Designing a minibinder for a Negativicutes nucleotide modification associated domain-containing protein

The starting design is a 94-residue minibinder that lays its third and fourth helices against the target, a nucleotide modification associated domain-containing protein from Negativicutes. All structures and outcomes here come from computation, not experiment.

Target sequence, possibly a single domain: MKTTTNTYRLPQTTTPEELEMNGIRILNFGDQVLLAGHCFSKGKDYWYGAAYTFTTKNHTCEGEVRLTAVSDKLFEDDGHAIEWAMKH

Starting design: SMTKEERKKLREFLKVLLKDLEEIEKEGVSKDELKKLMLEAIKEGAKIFSDKLREVFKRVAKKQVMQALEDNDTASEAIEALKSHIKVKIKSLQ

The predicted pose of the binder on its target:
């Protein structure tokens, strides 16, 4: 997987509960937390995908996660953003 | 993690905030006044949550407001961006 650029000012380390407050859509997926983030540009809504991976066995909403993928492409809906995150 | 009751209260709070922003948009405000109004709204919304989640909400919400103000040249553009984000968040809380 390519080194991730933090274009959307995502925290490198956080928790699922902070992501829920920060992200529009969060999905737990194995040892990952998938995120569809929202962007508004030139009067139109876009989404980006991101994946965080738990760094410890504590997979609760307070468990530490690390950013492991961020899309550099914007999507027209949150579903495509999550689909991207699932694959990366 | 938010309880079902907290999610419901947040969704209703955001609906009220969205209506307030629509009125403010019509009347016009400066970016400085918009910032002040949004920070006060964050304080009010934070009362929905427990002590820990309250601080998480304040931090995250303030960051989102400041990003909208930084990324947009005018208050009108910032309001449009804030409204868009709020609408998407309301939908996600259903």
């Amino acid at each position: 997987m390519k080194t991730t650029t933090n274009t959307y000012r995502l925290p490198q380390t956080t928790t699922p509960e902070e992501l829920e407050m920060n992200g529009i859509r969060i999905l737990n997926f194995g040892d990952q937390v998938l995120l569809a983030g929202h962007c508004f540009s030139k009067g139109k809504d876009y989404w980006y995908g991101a994946a965080y991976t738990f760094t410890t066995k504590n997979h609760t909403c307070e468990g530490e996660v690390r950013l492991t993928a961020v899309s550099d492409k914007l999507f027209e809906d949150d579903g495509h953003a999550i689909e991207w995150a699932m694959k990366h | 993690s938010m309880t079902k009751e907290e999610r419901k209260k947040l969704r209703e709070f955001l609906k009220v905030l969205l209506k307030d922003l629509e009125e403010i948009e019509k009347e016009g405000v400066s970016k400085d006044e918009l910032k002040k109004l949004m920070l006060e709204a964050i304080k009010e919304g934070a009362k929905i949550f427990s002590d820990k989640l309250r601080e998480v909400f304040k931090r995250v919400a303030k960051k989102q407001v400041m990003q909208a103000l930084e990324d947009n040249d005018t208050a009108s553009e910032a309001i449009e961006a804030l409204k868009s984000h709020i609408k998407v968040k309301i939908k996600s809380l259903q």

The binder's Met2, Phe49, Leu53, Val56, Phe57 and Val60 gather around the target's Met21, which sits in a helix. Salt bridges join the binder's Arg7, Lys52 and Arg59 to the target's Glu20, Glu62 and Glu18 respectively, while the binder's Glu70 and Asp71 pair with the target's Arg9. Binder helix 4 covers target strands bearing Ile24, His38, Phe40, Asp45 and Trp47.

1. Q: Should V60I+H85N be considered a downgrade from the starting design? A: Yes, a predicted downgrade. In helix 3, Val60 touches the target's Met21 and Asn22, whereas Ile60 touches only Asn22. In helix 4, Asn85 keeps the histidine's hydrogen bond to target His38, but the binder's Val88 and Ser92 lose hold of target Ile24. Poorer nonpolar contact may explain the result, and either substitution could be responsible.

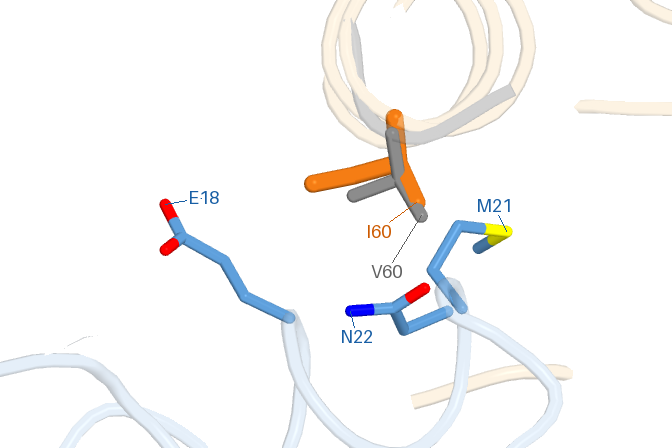
V60I is shown with target Glu18, Met21 and Asn22, with the old side chain gray, the new one orange and target residues blue. Only one of the repeated predictions is pictured each time, with dashes for its possible hydrogen bonds; some don't hold up in repeat predictions, and the text doesn't count them.

2. Q: What is the net effect on binding of A81S+K89L? A: A predicted net loss. In helix 4, Ala81 rests against target Phe40, while Ser81 instead hydrogen-bonds to target Asn6. Lys89 hydrogen-bonds to the target backbone at Glu20 and Gly23, but Leu89 only grazes Gly23. A leucine side chain cannot donate hydrogen bonds, which plausibly contributes.

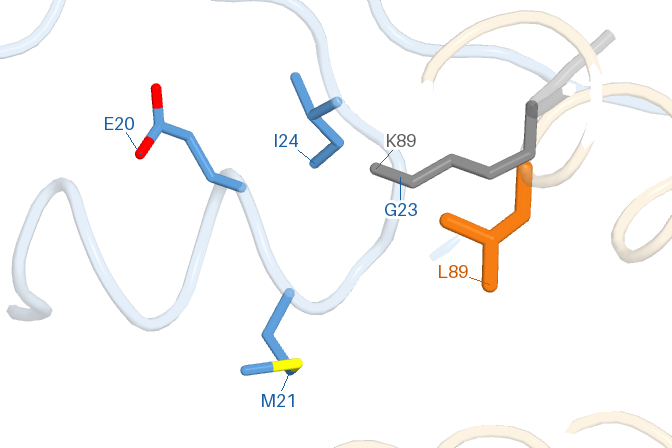
K89L is shown with target Glu20, Met21, Gly23 and Ile24.

3. Q: Is S84Y+V88K a stronger or weaker binder than the starting design? A: Much weaker, by prediction. In helix 4, Ser84 hydrogen-bonds to the target's His38 and Asp45 and touches Phe40, while Val88 nestles among its Ile24, His38 and Trp47. The variant cannot be placed reliably, so its contacts are unknown. Added bulk and charge may be hard to fit against these strands.

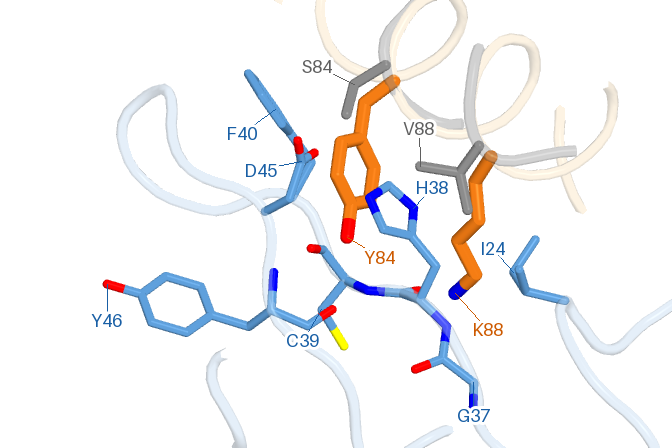
S84Y+V88K is laid onto the earlier design's pose, with target Ile24, His38, Phe40, Asp45 and their neighbors.

4. Q: Does F49V count as a downgrade? A: Yes, a large predicted one. Phe49 reaches from a binder loop to target Met21, whereas Val49 makes no lasting contact with the target. The binder's Val88 and Ser92 also part from target Ile24. Valine is probably too short to help enclose the methionine.

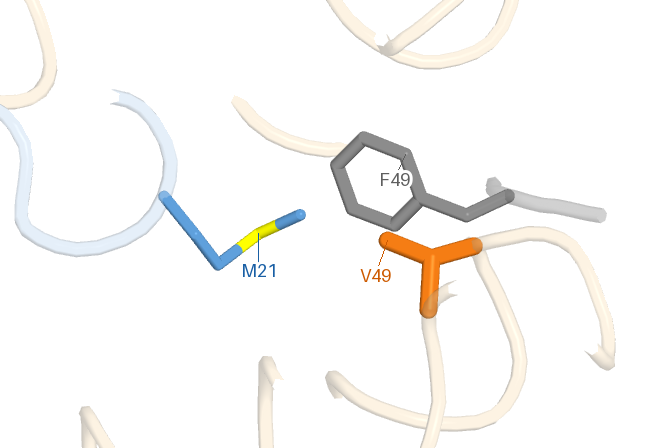
F49V is shown with target Met21.

5. Q: What is the net effect of R7D+E70W? A: A net loss in modelled binding. Asp7 in helix 1 gives up the arginine's salt bridge to target Glu20. Trp70 in helix 3 lies against target Arg9 but lacks the glutamate's salt bridge to it, and binder Ser92 leaves target Ile24. Each substitution removes a charge pairing, so either may be costly.

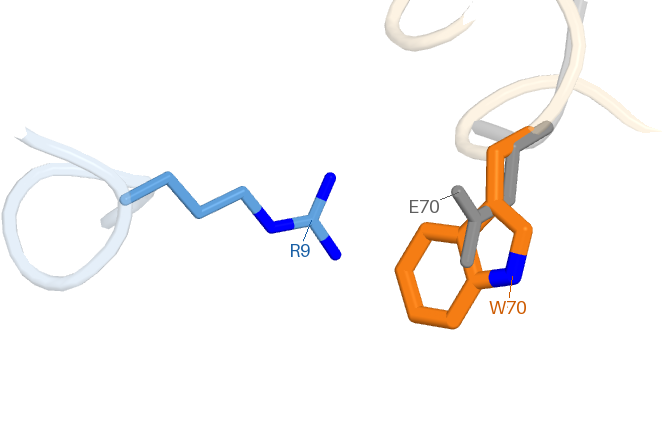
E70W is shown with target Arg9.

6. Q: Is F49L stronger or weaker than the starting design? A: Weaker, as computed. Leu49 only brushes target Met21, which the phenylalanine rests against. Binder Lys89 gains a hydrogen bond to that methionine's backbone, while binder Ser92 loses target Ile24. The penalty is milder than with valine, suggesting that nonpolar reach matters here.

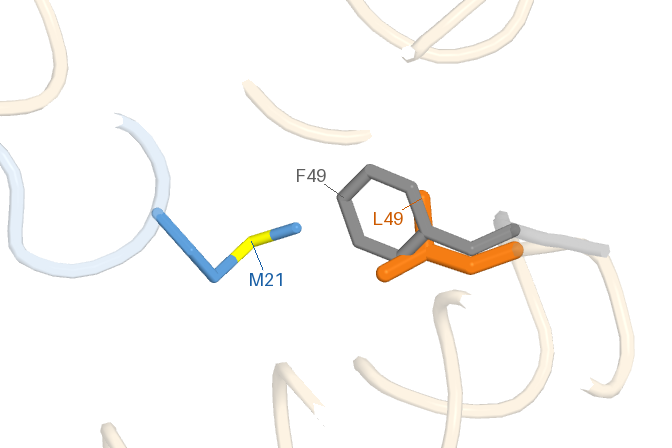
F49L is shown with target Met21.

7. Q: Should S84A be considered a downgrade? A: No, a predicted upgrade, and it becomes the best design so far. Ala84 stays against target Phe40 but gives up the serine's hydrogen bonds to target His38 and Asp45, and binder Ala81 loses contact with Phe40. These losses do not explain the gain. Perhaps burying the hydroxyl costs more than its hydrogen bonds repay, so a small nonpolar group suits the site better.

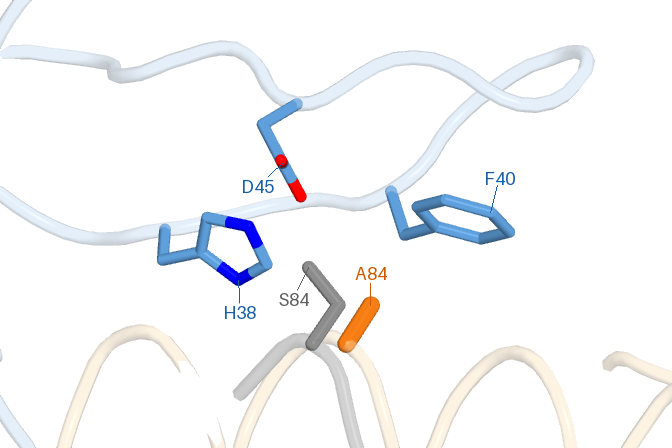
S84A is shown with target His38, Phe40 and Asp45.

8. Q: What is the net effect of adding R59K to the best design so far? A: Essentially none is predicted, and Arg59 stays. Lys59 in helix 3 preserves the salt bridge to target Glu18 and also lies against it, while binder Leu53 loses contact with target Glu17. Either positive side chain appears to serve.

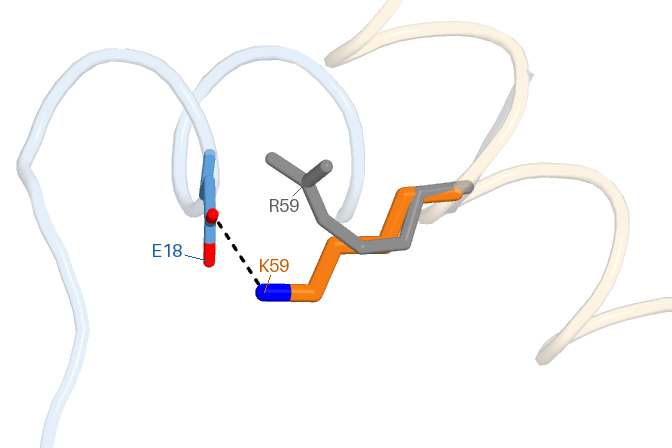
R59K is shown with target Glu18.

9. Q: Is K52R+Q67Y stronger or weaker than the best design so far? A: Stronger, by prediction, and both helix 3 substitutions are carried forward. Lys52 pairs with target Glu62, whereas Arg52 lies against it and forms salt bridges to both Glu62 and target Glu17. Tyr67, like the glutamine before it, contacts target Arg9. Arginine's broad charged group can span acids, and an aromatic ring can suit a neighboring cation, so either change may help.

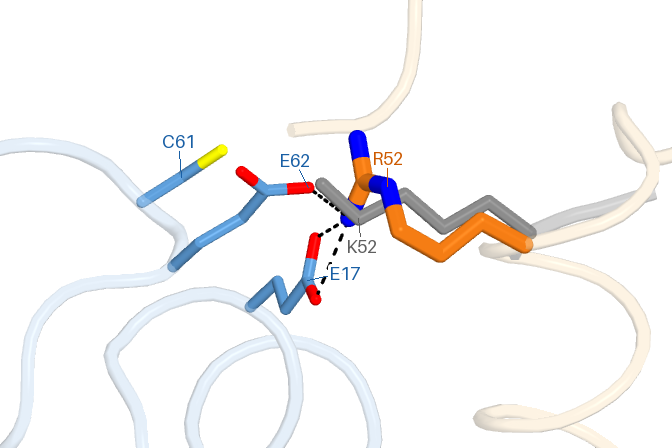
K52R is shown with target Glu17, Cys61 and Glu62.

10. Q: Is Y67R+V88H a downgrade? A: Yes, a large computed one. Replacing Tyr67 with arginine puts a positive charge beside the target's positive Arg9. Like the valine, His88 touches target His38 and Trp47, and it adds a hydrogen bond to target Asp45. However, it loses contact with target Ile24, as do binder Lys89 and Ser92. Charge repulsion and lost nonpolar contact are both plausible causes.

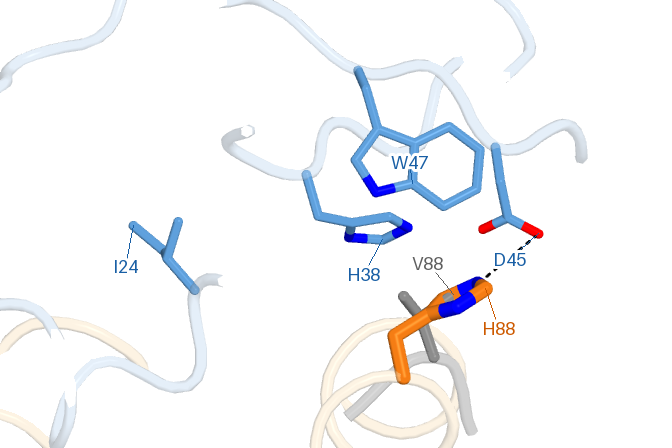
V88H is shown with target Ile24, His38, Asp45 and Trp47.

11. Q: What does Q64R+H85Y do to binding overall? A: It brings a predicted net gain, and both substitutions are kept. Arg64 in helix 3 retains the glutamine's hydrogen bond to target Asn22 and also bonds to its backbone. Tyr85 stays against target Ile24 and His38, trading the histidine's hydrogen bond with His38 for a bond to the Asn22 backbone. At target Met21, binder Lys89 gains a backbone hydrogen bond and binder Leu53 loses contact. The longer side chains may help by reaching the target's backbone, though their separate effects are unknown.

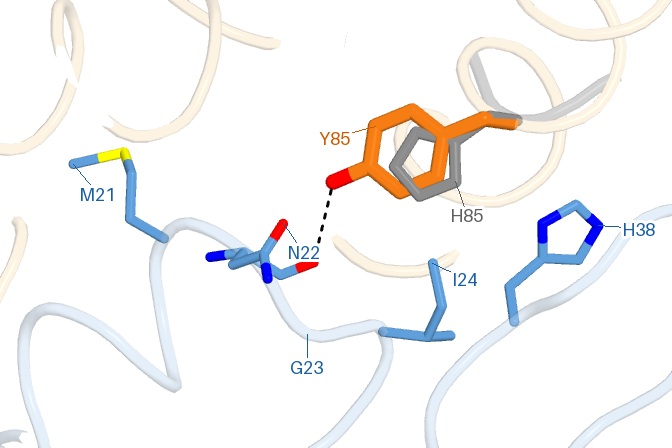
H85Y is shown with target Met21, Asn22, Gly23, Ile24 and His38.

12. Q: Is F49R+R64A stronger or weaker than the best design so far? A: It is expected to be much weaker. Arg49 loses the phenylalanine's contact with target Met21, and Ala64 loses the arginine's hydrogen bonds to target Asn22. Salt bridges from binder Arg7 to target Glu20 and from binder Arg52 to target Glu62 also disappear. Removing these supports together seems to loosen the surrounding interface.

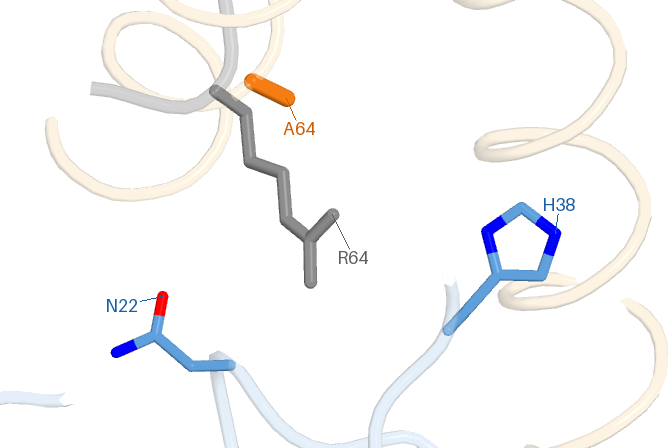
R64A is shown with target Asn22 and His38.

13. Q: Should L37K+T74S be considered a downgrade? A: No, a predicted upgrade, and both are carried forward. Binder position 37 is in helix 2 and position 74 is in a loop. Neither touches the target consistently before or after, so the contacts do not explain the gain.

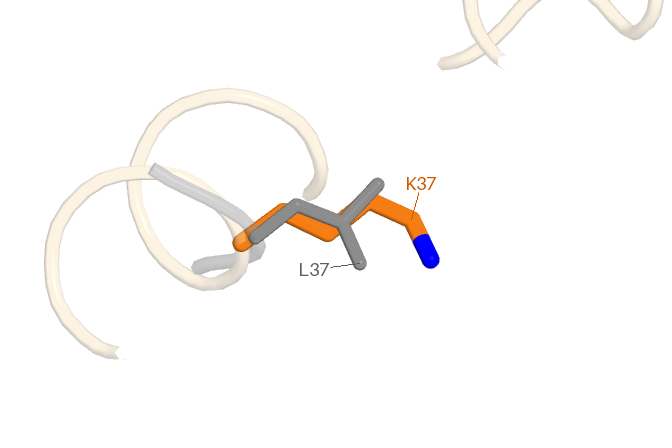
L37K is shown, with no target residue near enough to draw.

14. Q: What is the net effect of V56R+E80Y? A: A large loss in predicted binding. Val56 in helix 3 fits against target Glu17, Glu18 and Met21. Arg56 still touches Met21, forms a salt bridge with Glu17 and hydrogen-bonds to target Thr15, but leaves Glu18. The binder's Met2 and Phe49 lose Met21, and its Leu53 loses Glu17. Tyr80 in helix 4 touches target Phe40, as the glutamate does. The new polar bonds may come at the expense of the nonpolar cluster, though neither substitution is tested alone.

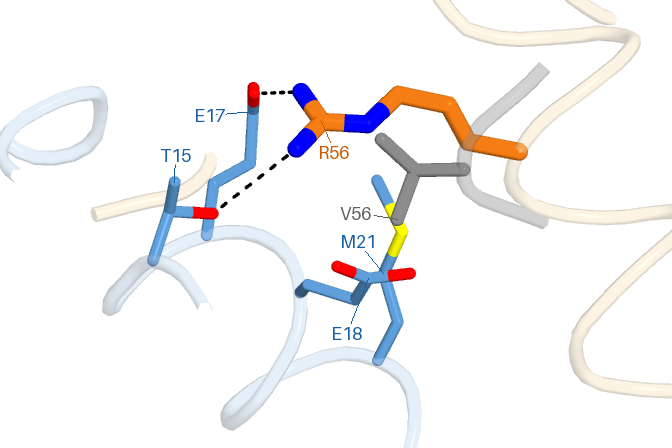
V56R is shown with target Thr15, Glu17, Glu18 and Met21.

15. Q: Is R52K+R59N stronger or weaker than the best design so far? A: Much weaker, as modelled. Neither Lys52 nor Asn59 holds onto the target, so the arginines' salt bridges to its Glu17, Glu62 and Glu18 vanish. Binder Met2 and Arg7 also lose target Glu20, and binder Phe49 loses target Met21. Since Lys52 does form a salt bridge in the starting design, its detachment here may reflect the accompanying loss of charge at position 59.

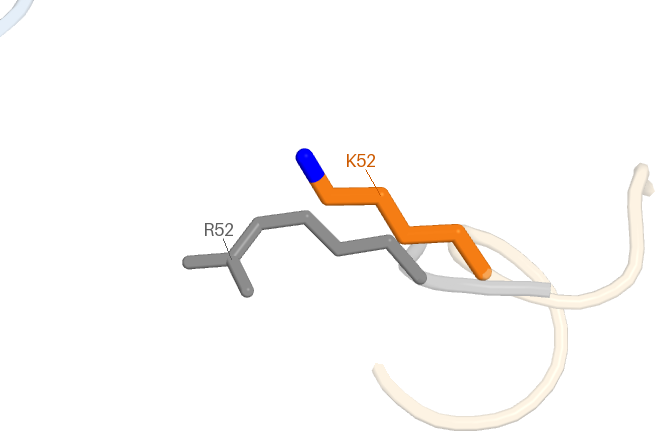
R52K is shown with the old binder laid onto the new pose and no target residue near enough to draw.

16. Q: Does R7L+E70W count as a downgrade? A: Yes, a large predicted one. Leu7 and Trp70 merely skim target Glu20 and Arg9 respectively, where Arg7 and Glu70 form salt bridges. Binder Tyr85 and Lys89 gain contacts with target Met21, but binder Met2 and Phe49 lose theirs. As with R7D+E70W, giving up these charge pairs together appears costly.

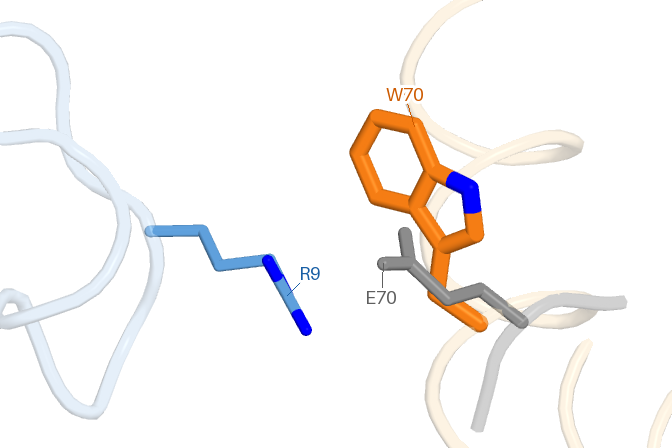
E70W is shown with target Arg9.

The best design overall carries L37K+K52R+Q64R+Q67Y+T74S+S84A+H85Y. It is predicted to bind far better than the starting design, and its interface is modelled with confidence.

Final design: SMTKEERKKLREFLKVLLKDLEEIEKEGVSKDELKKKMLEAIKEGAKIFSDRLREVFKRVAKKRVMYALEDNDSASEAIEALKAYIKVKIKSLQ

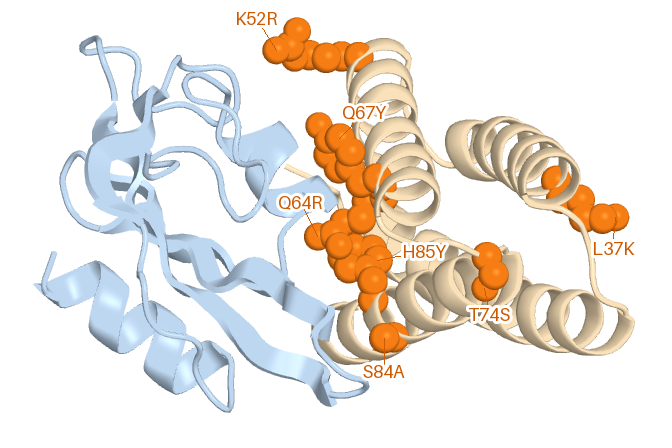
The final complex has the target in pale blue and the binder in pale orange, with side chains that differ from the start as orange spheres.

The predictions favor a nonpolar cluster around target Met21, supplied by binder Met2, Phe49, Val56, Phe57 and Val60. The clearest evidence is at position 49, where phenylalanine outperforms leucine and, by more, valine. Around this cluster they favor complementary charges: binder Arg7 for target Glu20, binder Arg52 for target Glu17 and Glu62, and arginine or lysine at position 59 for target Glu18. Target Arg9 is served by the binder's acidic Glu70 and Asp71, with Tyr67 alongside.

Against the target's strands, the predictions favor a small alanine at binder position 84 and a compact, nonpolar valine at 88. The binder's long hydrogen-bond donors, Arg64, Tyr85 and Lys89, engage the target from Glu20 to Gly23. Most of these preferences come from paired substitutions and are less certain than those at positions 49 and 84. The predictions disfavor removing salt bridges, placing positive charge beside target Arg9, and putting bulky polar side chains at binder positions 56, 84 or 88, even when they offer a new hydrogen bond.